Engineer: The target is RNA polymerase subunit sigma-54 from Rhodothermus, with this sequence: MRLLITLLIGTLPLLAQAQSYSHTPPSQTGLGGVIGNPSGLTLKVYGTDRSSFTAYDFLLAYDLDRFFFFNLHGLYERPLPDSPLNYFLGPGVLLGVRERPRDDNEMVLGLSANIGINFFAERFEVFLQLTPRLHLLPGTEGDLGGGIGLRYYFGGR

The starting minibinder is: QPPTKMDKIFDAMTPDQKKEFLEGFLDGILDIIFQYLADLTDDEDLKERLKKIKEFHKKVGREILLPILQKMAAEAAQ

Computed backbone of the complex, before any changes:
């Protein structure tokens, strides 16, 4: 806990040195991580004029309830008025494995939604999200995820 | 928009240098994330499991995601 807080505090001055905040991604593709429930590796790809969604959001996630899953969202993203923030929302699917030490591992399939806010500073994106999930197989179960994340956008502008 | 100072540094990198930067970024952020998760539990079996999951995330990033992103970047330059 103290190590994470120290790293977050140490990182804030670097982000504050950014020249400006923006509504738009610095390039098409960003790679980073999410801390929360669940936590993991995330990739975001912004669409073109031909895409159904503004962006596609991939998450390879793990939570402490021994649930390891892949979560894909298509996102609609728009600027919030009078702020450097965007909001985003969109539907998604998930596929994963719930690990059971005494029983066989359980495959899980479900639907989700991802809702949140973000902004861009230099080549970084900072975001906060909530992710309601509905596990459909093997049985119906609702869940709620959420987290804070950081992505680095690479490639040409 | 004109390129920023960070844009100029990144654009000057060779493809191998960009790959090394992204691998380092990936490793660092995954180390932070999985240390955060390990610190939230007293279950030693789960702490050991988290180490294995972290190494799997690093492998996915290096072996699947970065090659796909390099291929996408190469195709966009054509």

Analyst: Every structure and binding outcome here is a prediction from a modeled interface, not a measurement.

Engineer: What happens with L46→V, in the binder's third helix?

Analyst: It is predicted to diminish binding sharply. Binder L46 rests against target Y62, L64 and R66, and with valine the complex has no reliable pose. Valine is shorter and less comfortable in a helix, so it may fit this patch poorly. The starting design remains the current lead.

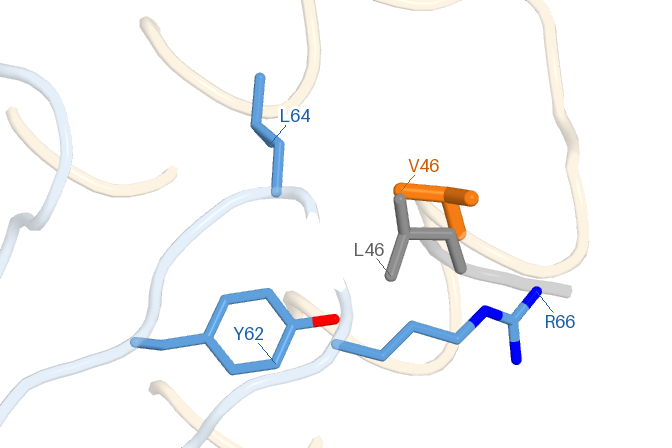
Binder L46→V is shown with the old side chain in gray, the new one in orange, and target Y62, L64 and R66 in blue. The close-ups each come from a single predicted structure, whose polar contacts are dashed; the text goes by what most predictions agree on, which may be fewer bonds.

Engineer: How about F25→Y, D43→Y and D45→Q together?

Analyst: That variant scores far below the current lead, and its placement is uncertain. Binder F25, in helix 2, lies against target Y152, while loop residue D43 and helix 3 residue D45 form salt bridges with target R66. Removing both charges or adding a hydroxyl at 25 could hurt, but this step cannot separate them.

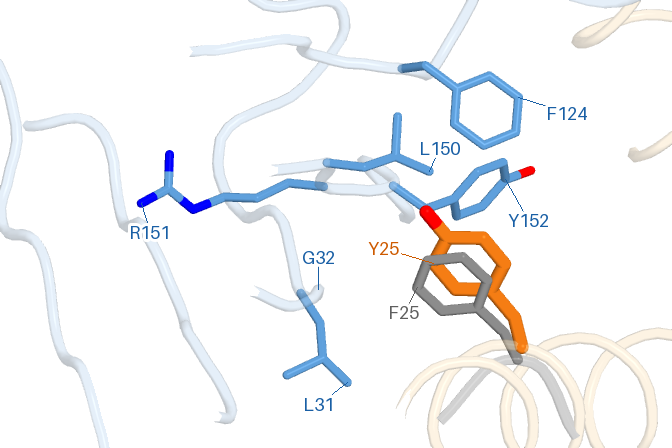
Binder F25→Y, laid onto the earlier pose, appears with target L31, G32, F124, L150, R151 and Y152.

Engineer: What does L22→V do in helix 2?

Analyst: It is predicted to diminish binding. Binder L22 touches target Y152 and F154, whereas valine keeps only F154. Elsewhere, binder L26 picks up target L31, and binder M72 picks up target V45. The contacts don't settle why this exchange comes out unfavorably.

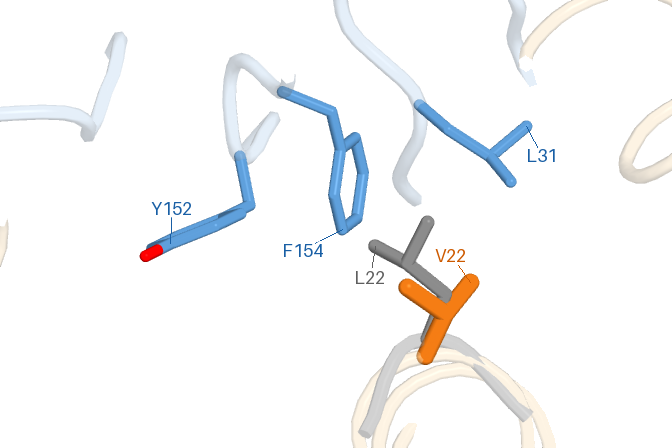
Binder L22→V is shown beside target L31, Y152 and F154.

Engineer: And the combination of D7→W, R49→Y and M72→W?

Analyst: It scores far below the current lead, with no dependable pose. Binder D7, in helix 1, pairs with target R123 and R157. In helix 3, binder R49 pairs with target E99, and M72 grazes target T29. Aromatic rings cannot replace those salt bridges and add bulk, though no single mutation can be blamed.

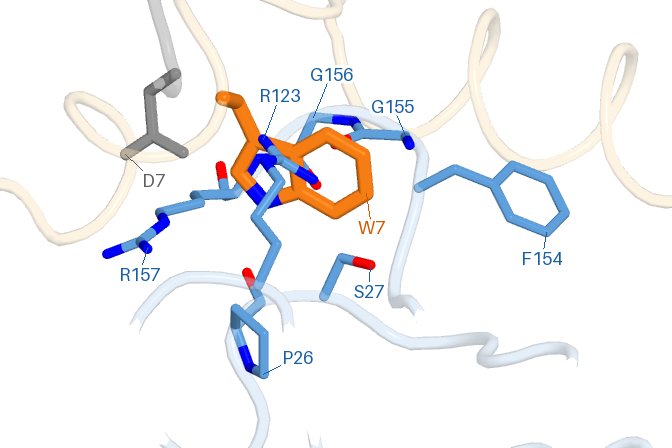
Binder D7→W, overlaid on the earlier pose, appears with target residues including R123, F154 and R157.

Engineer: What comes of F21→M, R49→H and H57→M?

Analyst: Together they are predicted to diminish binding, and the new contacts are uncertain. In the current lead, binder F21 on helix 2 meets target Y152, and R49 pairs with target E99. Binder H57, on helix 3, nestles against target L41, L60 and F68 and hydrogen-bonds to the L60 backbone. Methionine is a poor substitute for that bond, one possible cost among several.

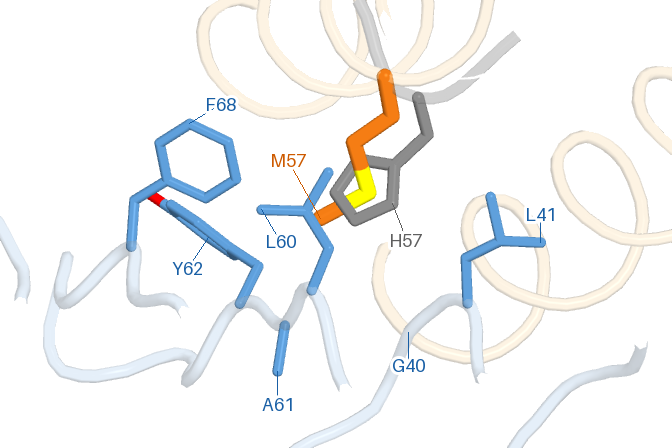
Binder H57→M is shown among target G40, L41, L60, A61, Y62 and F68.

Engineer: How does F56→W fare in helix 3?

Analyst: It scores far below the current lead. Binder F56 sits against target L60 and F68, and the tryptophan variant cannot be placed reliably. Both side chains are aromatic, which suggests that the larger ring system is a poor fit here.

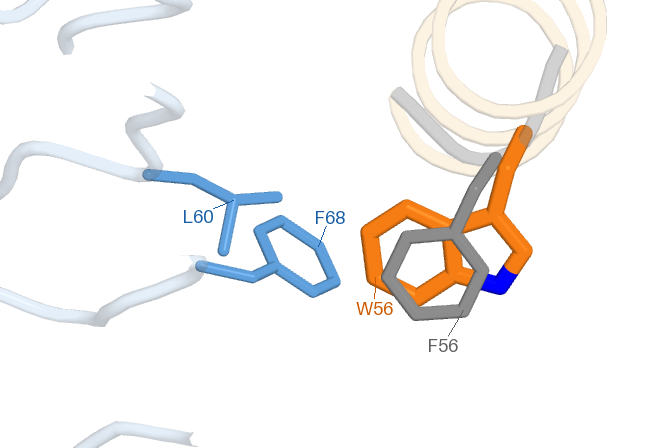
Binder F56→W appears next to target L60 and F68.

Engineer: What about V60→H, one turn along?

Analyst: This mutation is predicted to diminish binding greatly. Binder V60 makes a nonpolar contact with target L60, and histidine leaves the pose unresolved. A larger, polar ring plausibly suits that leucine surface less well.

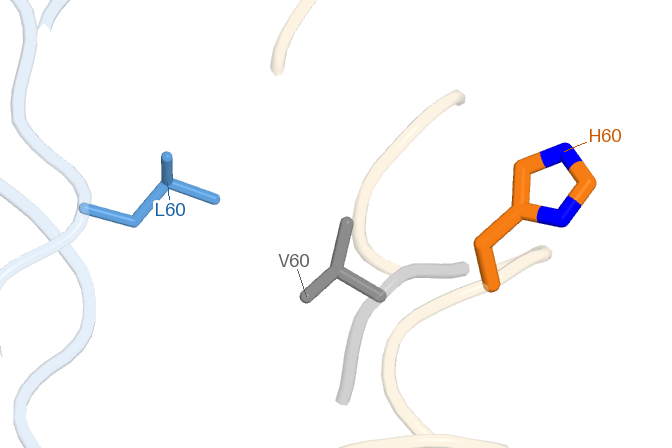
Binder V60→H, laid onto the earlier pose, is shown with target L60.

Engineer: And F25→L by itself?

Analyst: It scores far below the current lead, again without a trustworthy pose. Leucine is still hydrophobic, but it lacks the flat ring that binder F25 presents to target Y152. Since the variant containing tyrosine also fares badly, phenylalanine itself may be preferred, though only this step isolates the position.

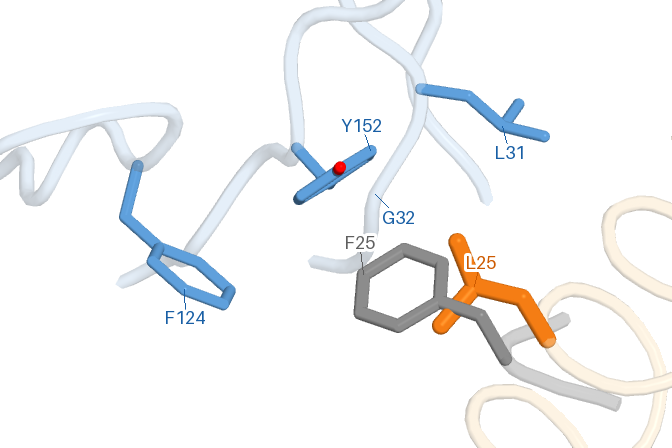
Binder F25→L is drawn with target L31, G32, F124 and Y152.

Engineer: What does L69→A do in helix 3?

Analyst: It is predicted to boost binding, and this variant becomes the current lead. Binder L69 contacts target T29, L43 and F154, while alanine retains only F154. Binder L26 gains target L31, binder M72 gains target V45, and binder I33 loses target S39. The same gains accompany L22→V, so they cannot be the whole explanation. Perhaps the small, helix-friendly alanine lets the helix settle more comfortably.

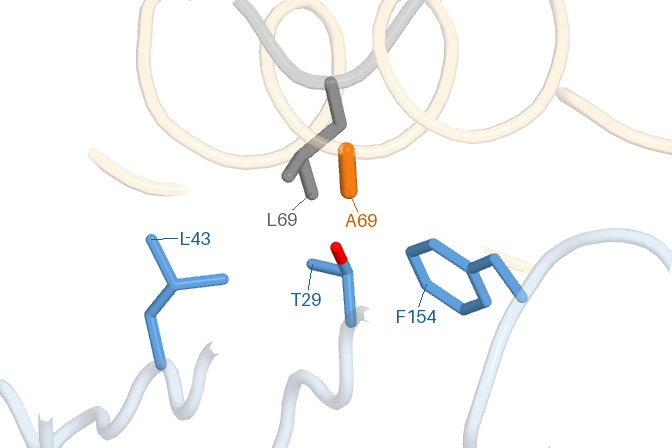
Binder L69→A is shown near target T29, L43 and F154.

Engineer: With A69 in place, how does Y36→S compare?

Analyst: It scores about level with the current lead and is not kept. Binder Y36, in helix 2, leans on target I35, which serine only brushes, while binder I29 gains target L150. The aromatic ring appears dispensable here.

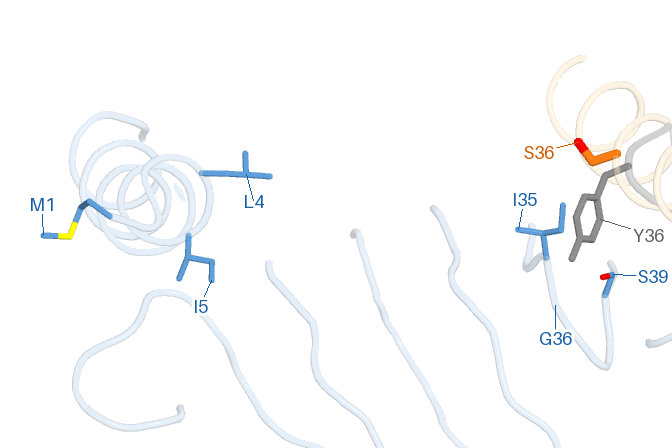
Binder Y36→S appears with target residues including L4, I35, G36 and S39.

Engineer: What about Y36→K paired with M72→Q?

Analyst: The pair is predicted to diminish binding. Binder K36 keeps target I35 and adds target L3, and binder M6 gains target E122. However, binder M72 rests on target V45, whereas glutamine only skims V45 and T29. Weaker nonpolar packing there could be the cost, but the new charge at 36 may also matter.

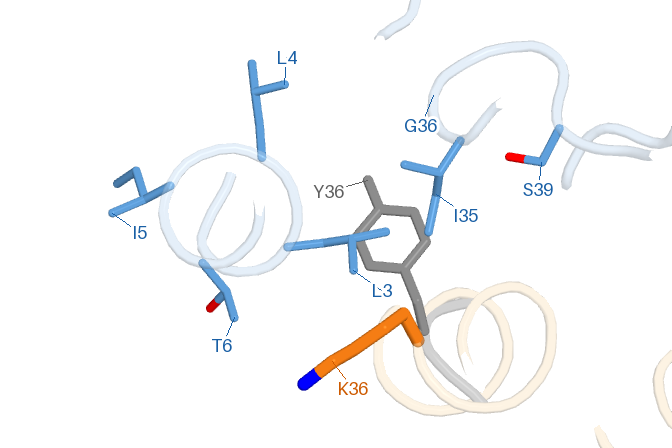
Binder Y36→K is drawn with target residues including L3, L4 and I35.

Engineer: How does F10→Q turn out in helix 1?

Analyst: It scores above the current lead and is carried forward. Binder F10 lies against target Y152. Glutamine instead hydrogen-bonds to Y152 and the target F154 backbone, while touching target R123 and F154. Nearby, binder M6 gains packing and a backbone hydrogen bond with target E122, and binder D7 settles against target R157. This patch seems to reward a side chain that can engage its polar groups.

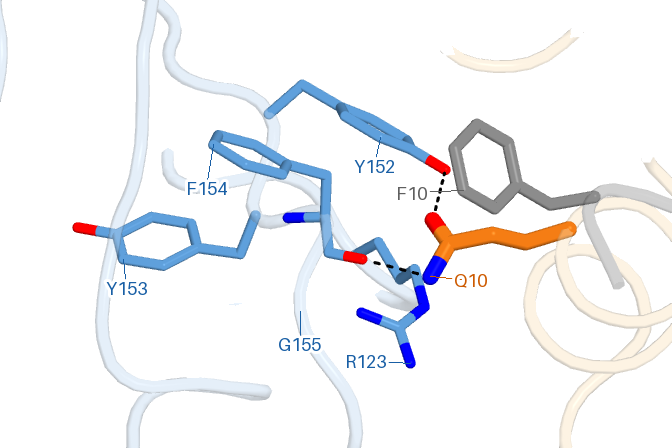
Binder F10→Q is shown with target R123, Y152, Y153, F154 and G155.

Engineer: What follows from L26→A, I29→V and L40→F, all in helix 2?

Analyst: They are predicted to diminish binding steeply. Binder residue 26 switches from target L31 to L41, and residue 29 exchanges faint contacts with target G32, G33 and L150 for L41 too. Binder L40 touches target L64, but phenylalanine finds no stable partner. Despite some new contacts elsewhere, binder L22 loses target Y152 and binder F25 loses target F124. The three mutations together may seat the helix less favorably.

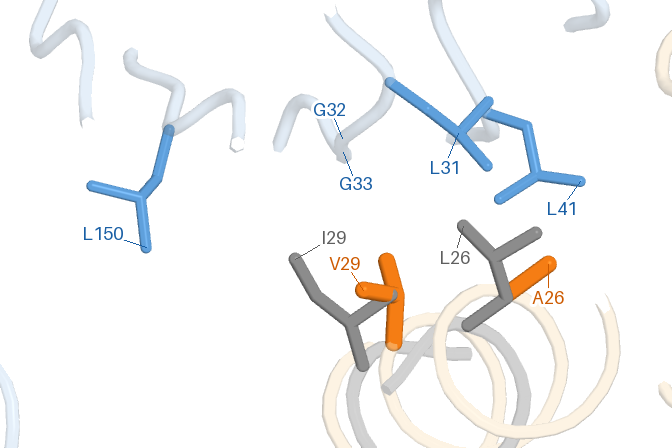
Binder L26→A and I29→V appear with target L31, G32, G33, L41 and L150.

Engineer: What about D7→L alone?

Analyst: It scores below the current lead. Binder D7's salt bridges to target R123 and R157 disappear, and leucine scarcely reaches target E122. Binder T4 and M6 also lose their hydrogen bonds to E122. A new salt bridge from binder D45 to target R66 apparently doesn't compensate, suggesting that D7 helps anchor helix 1.

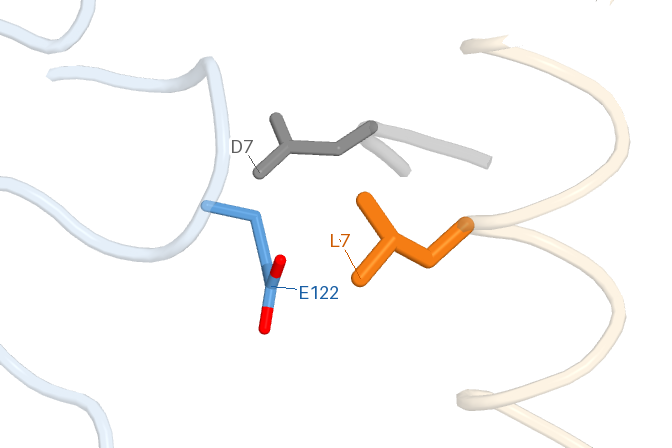
Binder D7→L is shown near target E122, with the old binder laid onto the new pose.

Engineer: And L46→W?

Analyst: That scores far below the current lead. Tryptophan keeps target Y62 and R66 but loses L64. Along helix 3, binder R49, L50 and F56 lose packing against target E99, L64 and L60, respectively, although binder Q10 gains a bond to the target G155 backbone. With both valine and tryptophan faring badly, the site seems to favor leucine's size and shape.

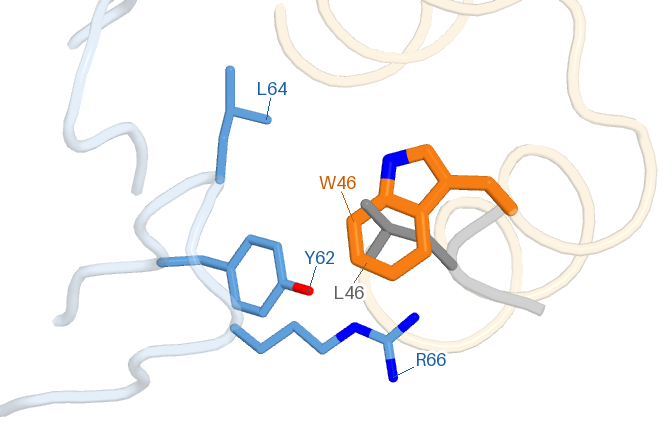
Binder L46→W is drawn beside target Y62, L64 and R66.

Engineer: What happens when L22→G comes with Q70→L?

Analyst: The pair is predicted to boost binding, and both enter the current lead. Glycine gives up binder L22's contact with target Y152 and hardly meets F154. On helix 3, leucine at 70 turns a glancing contact with target F154 into nonpolar packing. Binder Q10 also gains hydrogen bonds to target R123 and the G155 backbone. L70 may take over the job of covering F154, but neither mutation is tested alone.

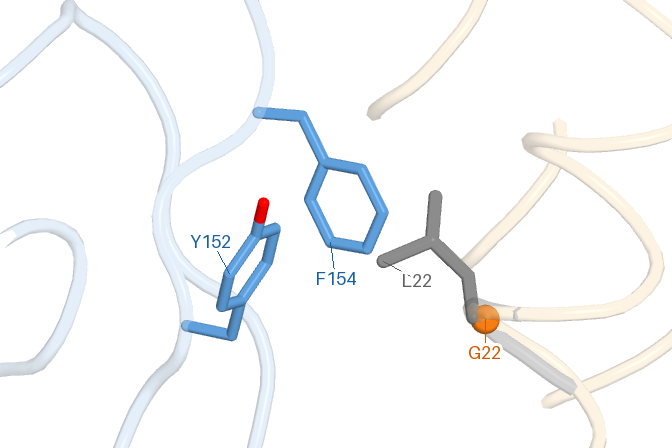
Binder L22→G is shown with target Y152 and F154.

Engineer: How do D7→Y, G22→N and R49→V do together?

Analyst: They score far below the current lead and yield no convincing pose. The step removes the charges that pair binder D7 with target R123 and R157, and binder R49 with target E99. It also puts a polar side chain near target F154. The result agrees with D7→L, though any of the three could contribute.

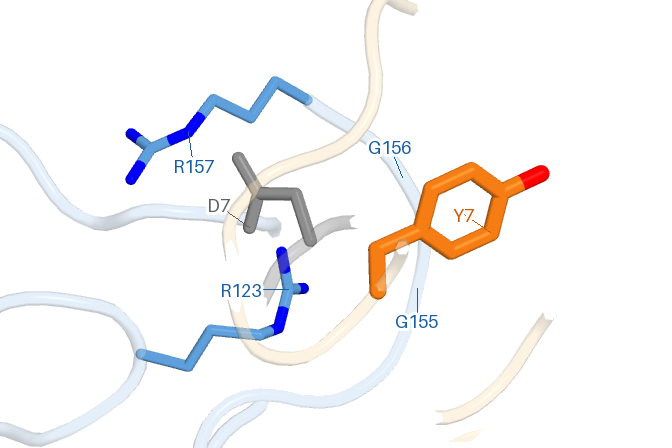
Binder D7→Y, overlaid on the earlier pose, appears with target R123, G155, G156 and R157.

Engineer: What about Q10→D, I33→A and L37→Q?

Analyst: This step is predicted to boost binding, and all three are kept. Binder D10 retains hydrogen bonds to target Y152 and the G155 backbone, though not the one to R123. In helix 2, A33 gives up target G33 and V34, keeps I35, and gains a backbone hydrogen bond to target S39. Binder Q37 preserves leucine's contacts with target S39 and L64 while bonding to target N37 and the Y62 backbone. The added hydrogen bonds may help, but the credit belongs to the set.

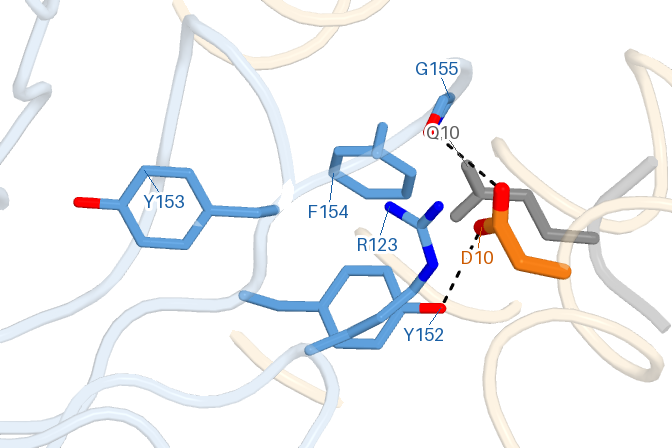
Binder Q10→D is drawn with target R123, Y152, Y153, F154 and G155.

Engineer: And K5→L, I32→L and A33→G?

Analyst: Predicted binding is essentially unchanged, so the current lead stays. In helix 1, binder residue 5 loses its backbone hydrogen bond to target Q19 and only grazes E122. In helix 2, binder L32 keeps target I35 but loses L4, and binder F34 loses target S39. Binder G33 preserves the backbone bond to S39, which needs no side chain and may explain some of the tolerance.

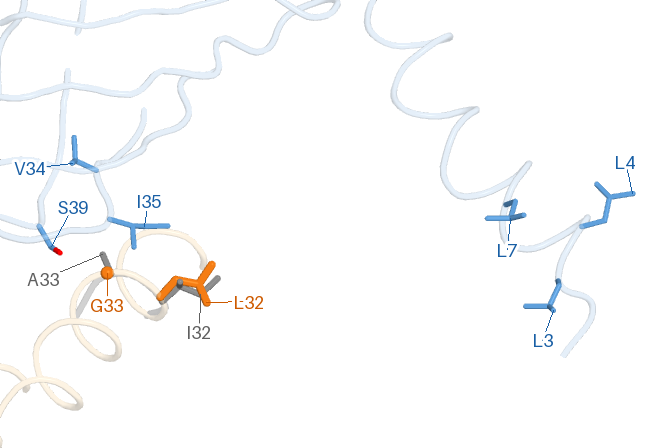
Binder A33→G and I32→L appear with target L3, L4, L7, V34, I35 and S39.

Engineer: Which design ranks highest overall?

Analyst: The one carrying F10→D, L22→G, I33→A, L37→Q, L69→A and Q70→L. It scores far above the start, and its interface is predicted with confidence. Its sequence is: QPPTKMDKIDDAMTPDQKKEFGEGFLDGILDIAFQYQADLTDDEDLKERLKKIKEFHKKVGREILLPIALKMAAEAAQ

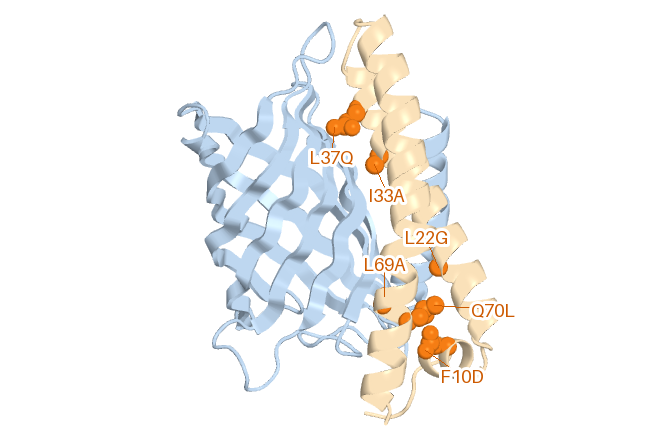
The whole final complex shows the target in pale blue and the binder in pale orange, with side chains that differ from the start as orange spheres.

Engineer: What does this target want from a binder?

Analyst: The predictions favor closely fitted nonpolar packing across the target's strands. That means phenylalanine at binder 25 against target Y152 and F124, leucine at 46 against target Y62, L64 and R66, phenylalanine at 56 against target F68, and compact valine at 60 against target L60. They also favor alanine at binder 69 and, as a pair, glycine at 22 with a leucine at 70 that covers target F154.

Around that core, they favor matched polar groups. Binder D7 pairs with target R123 and R157, and glutamine or aspartate at 10 bonds to target Y152 and the nearby backbone. Binder Q37 and H57 bond to the target backbone, while D43 and R49 pair with target R66 and E99, though those four positions change only in combinations. Binder 36 tolerates serine, and 33 can be small.

The predictions argue against removing the charge at binder 7, losing the ring at 25, shrinking or enlarging L46, enlarging F56, or putting a bulky polar residue at 60.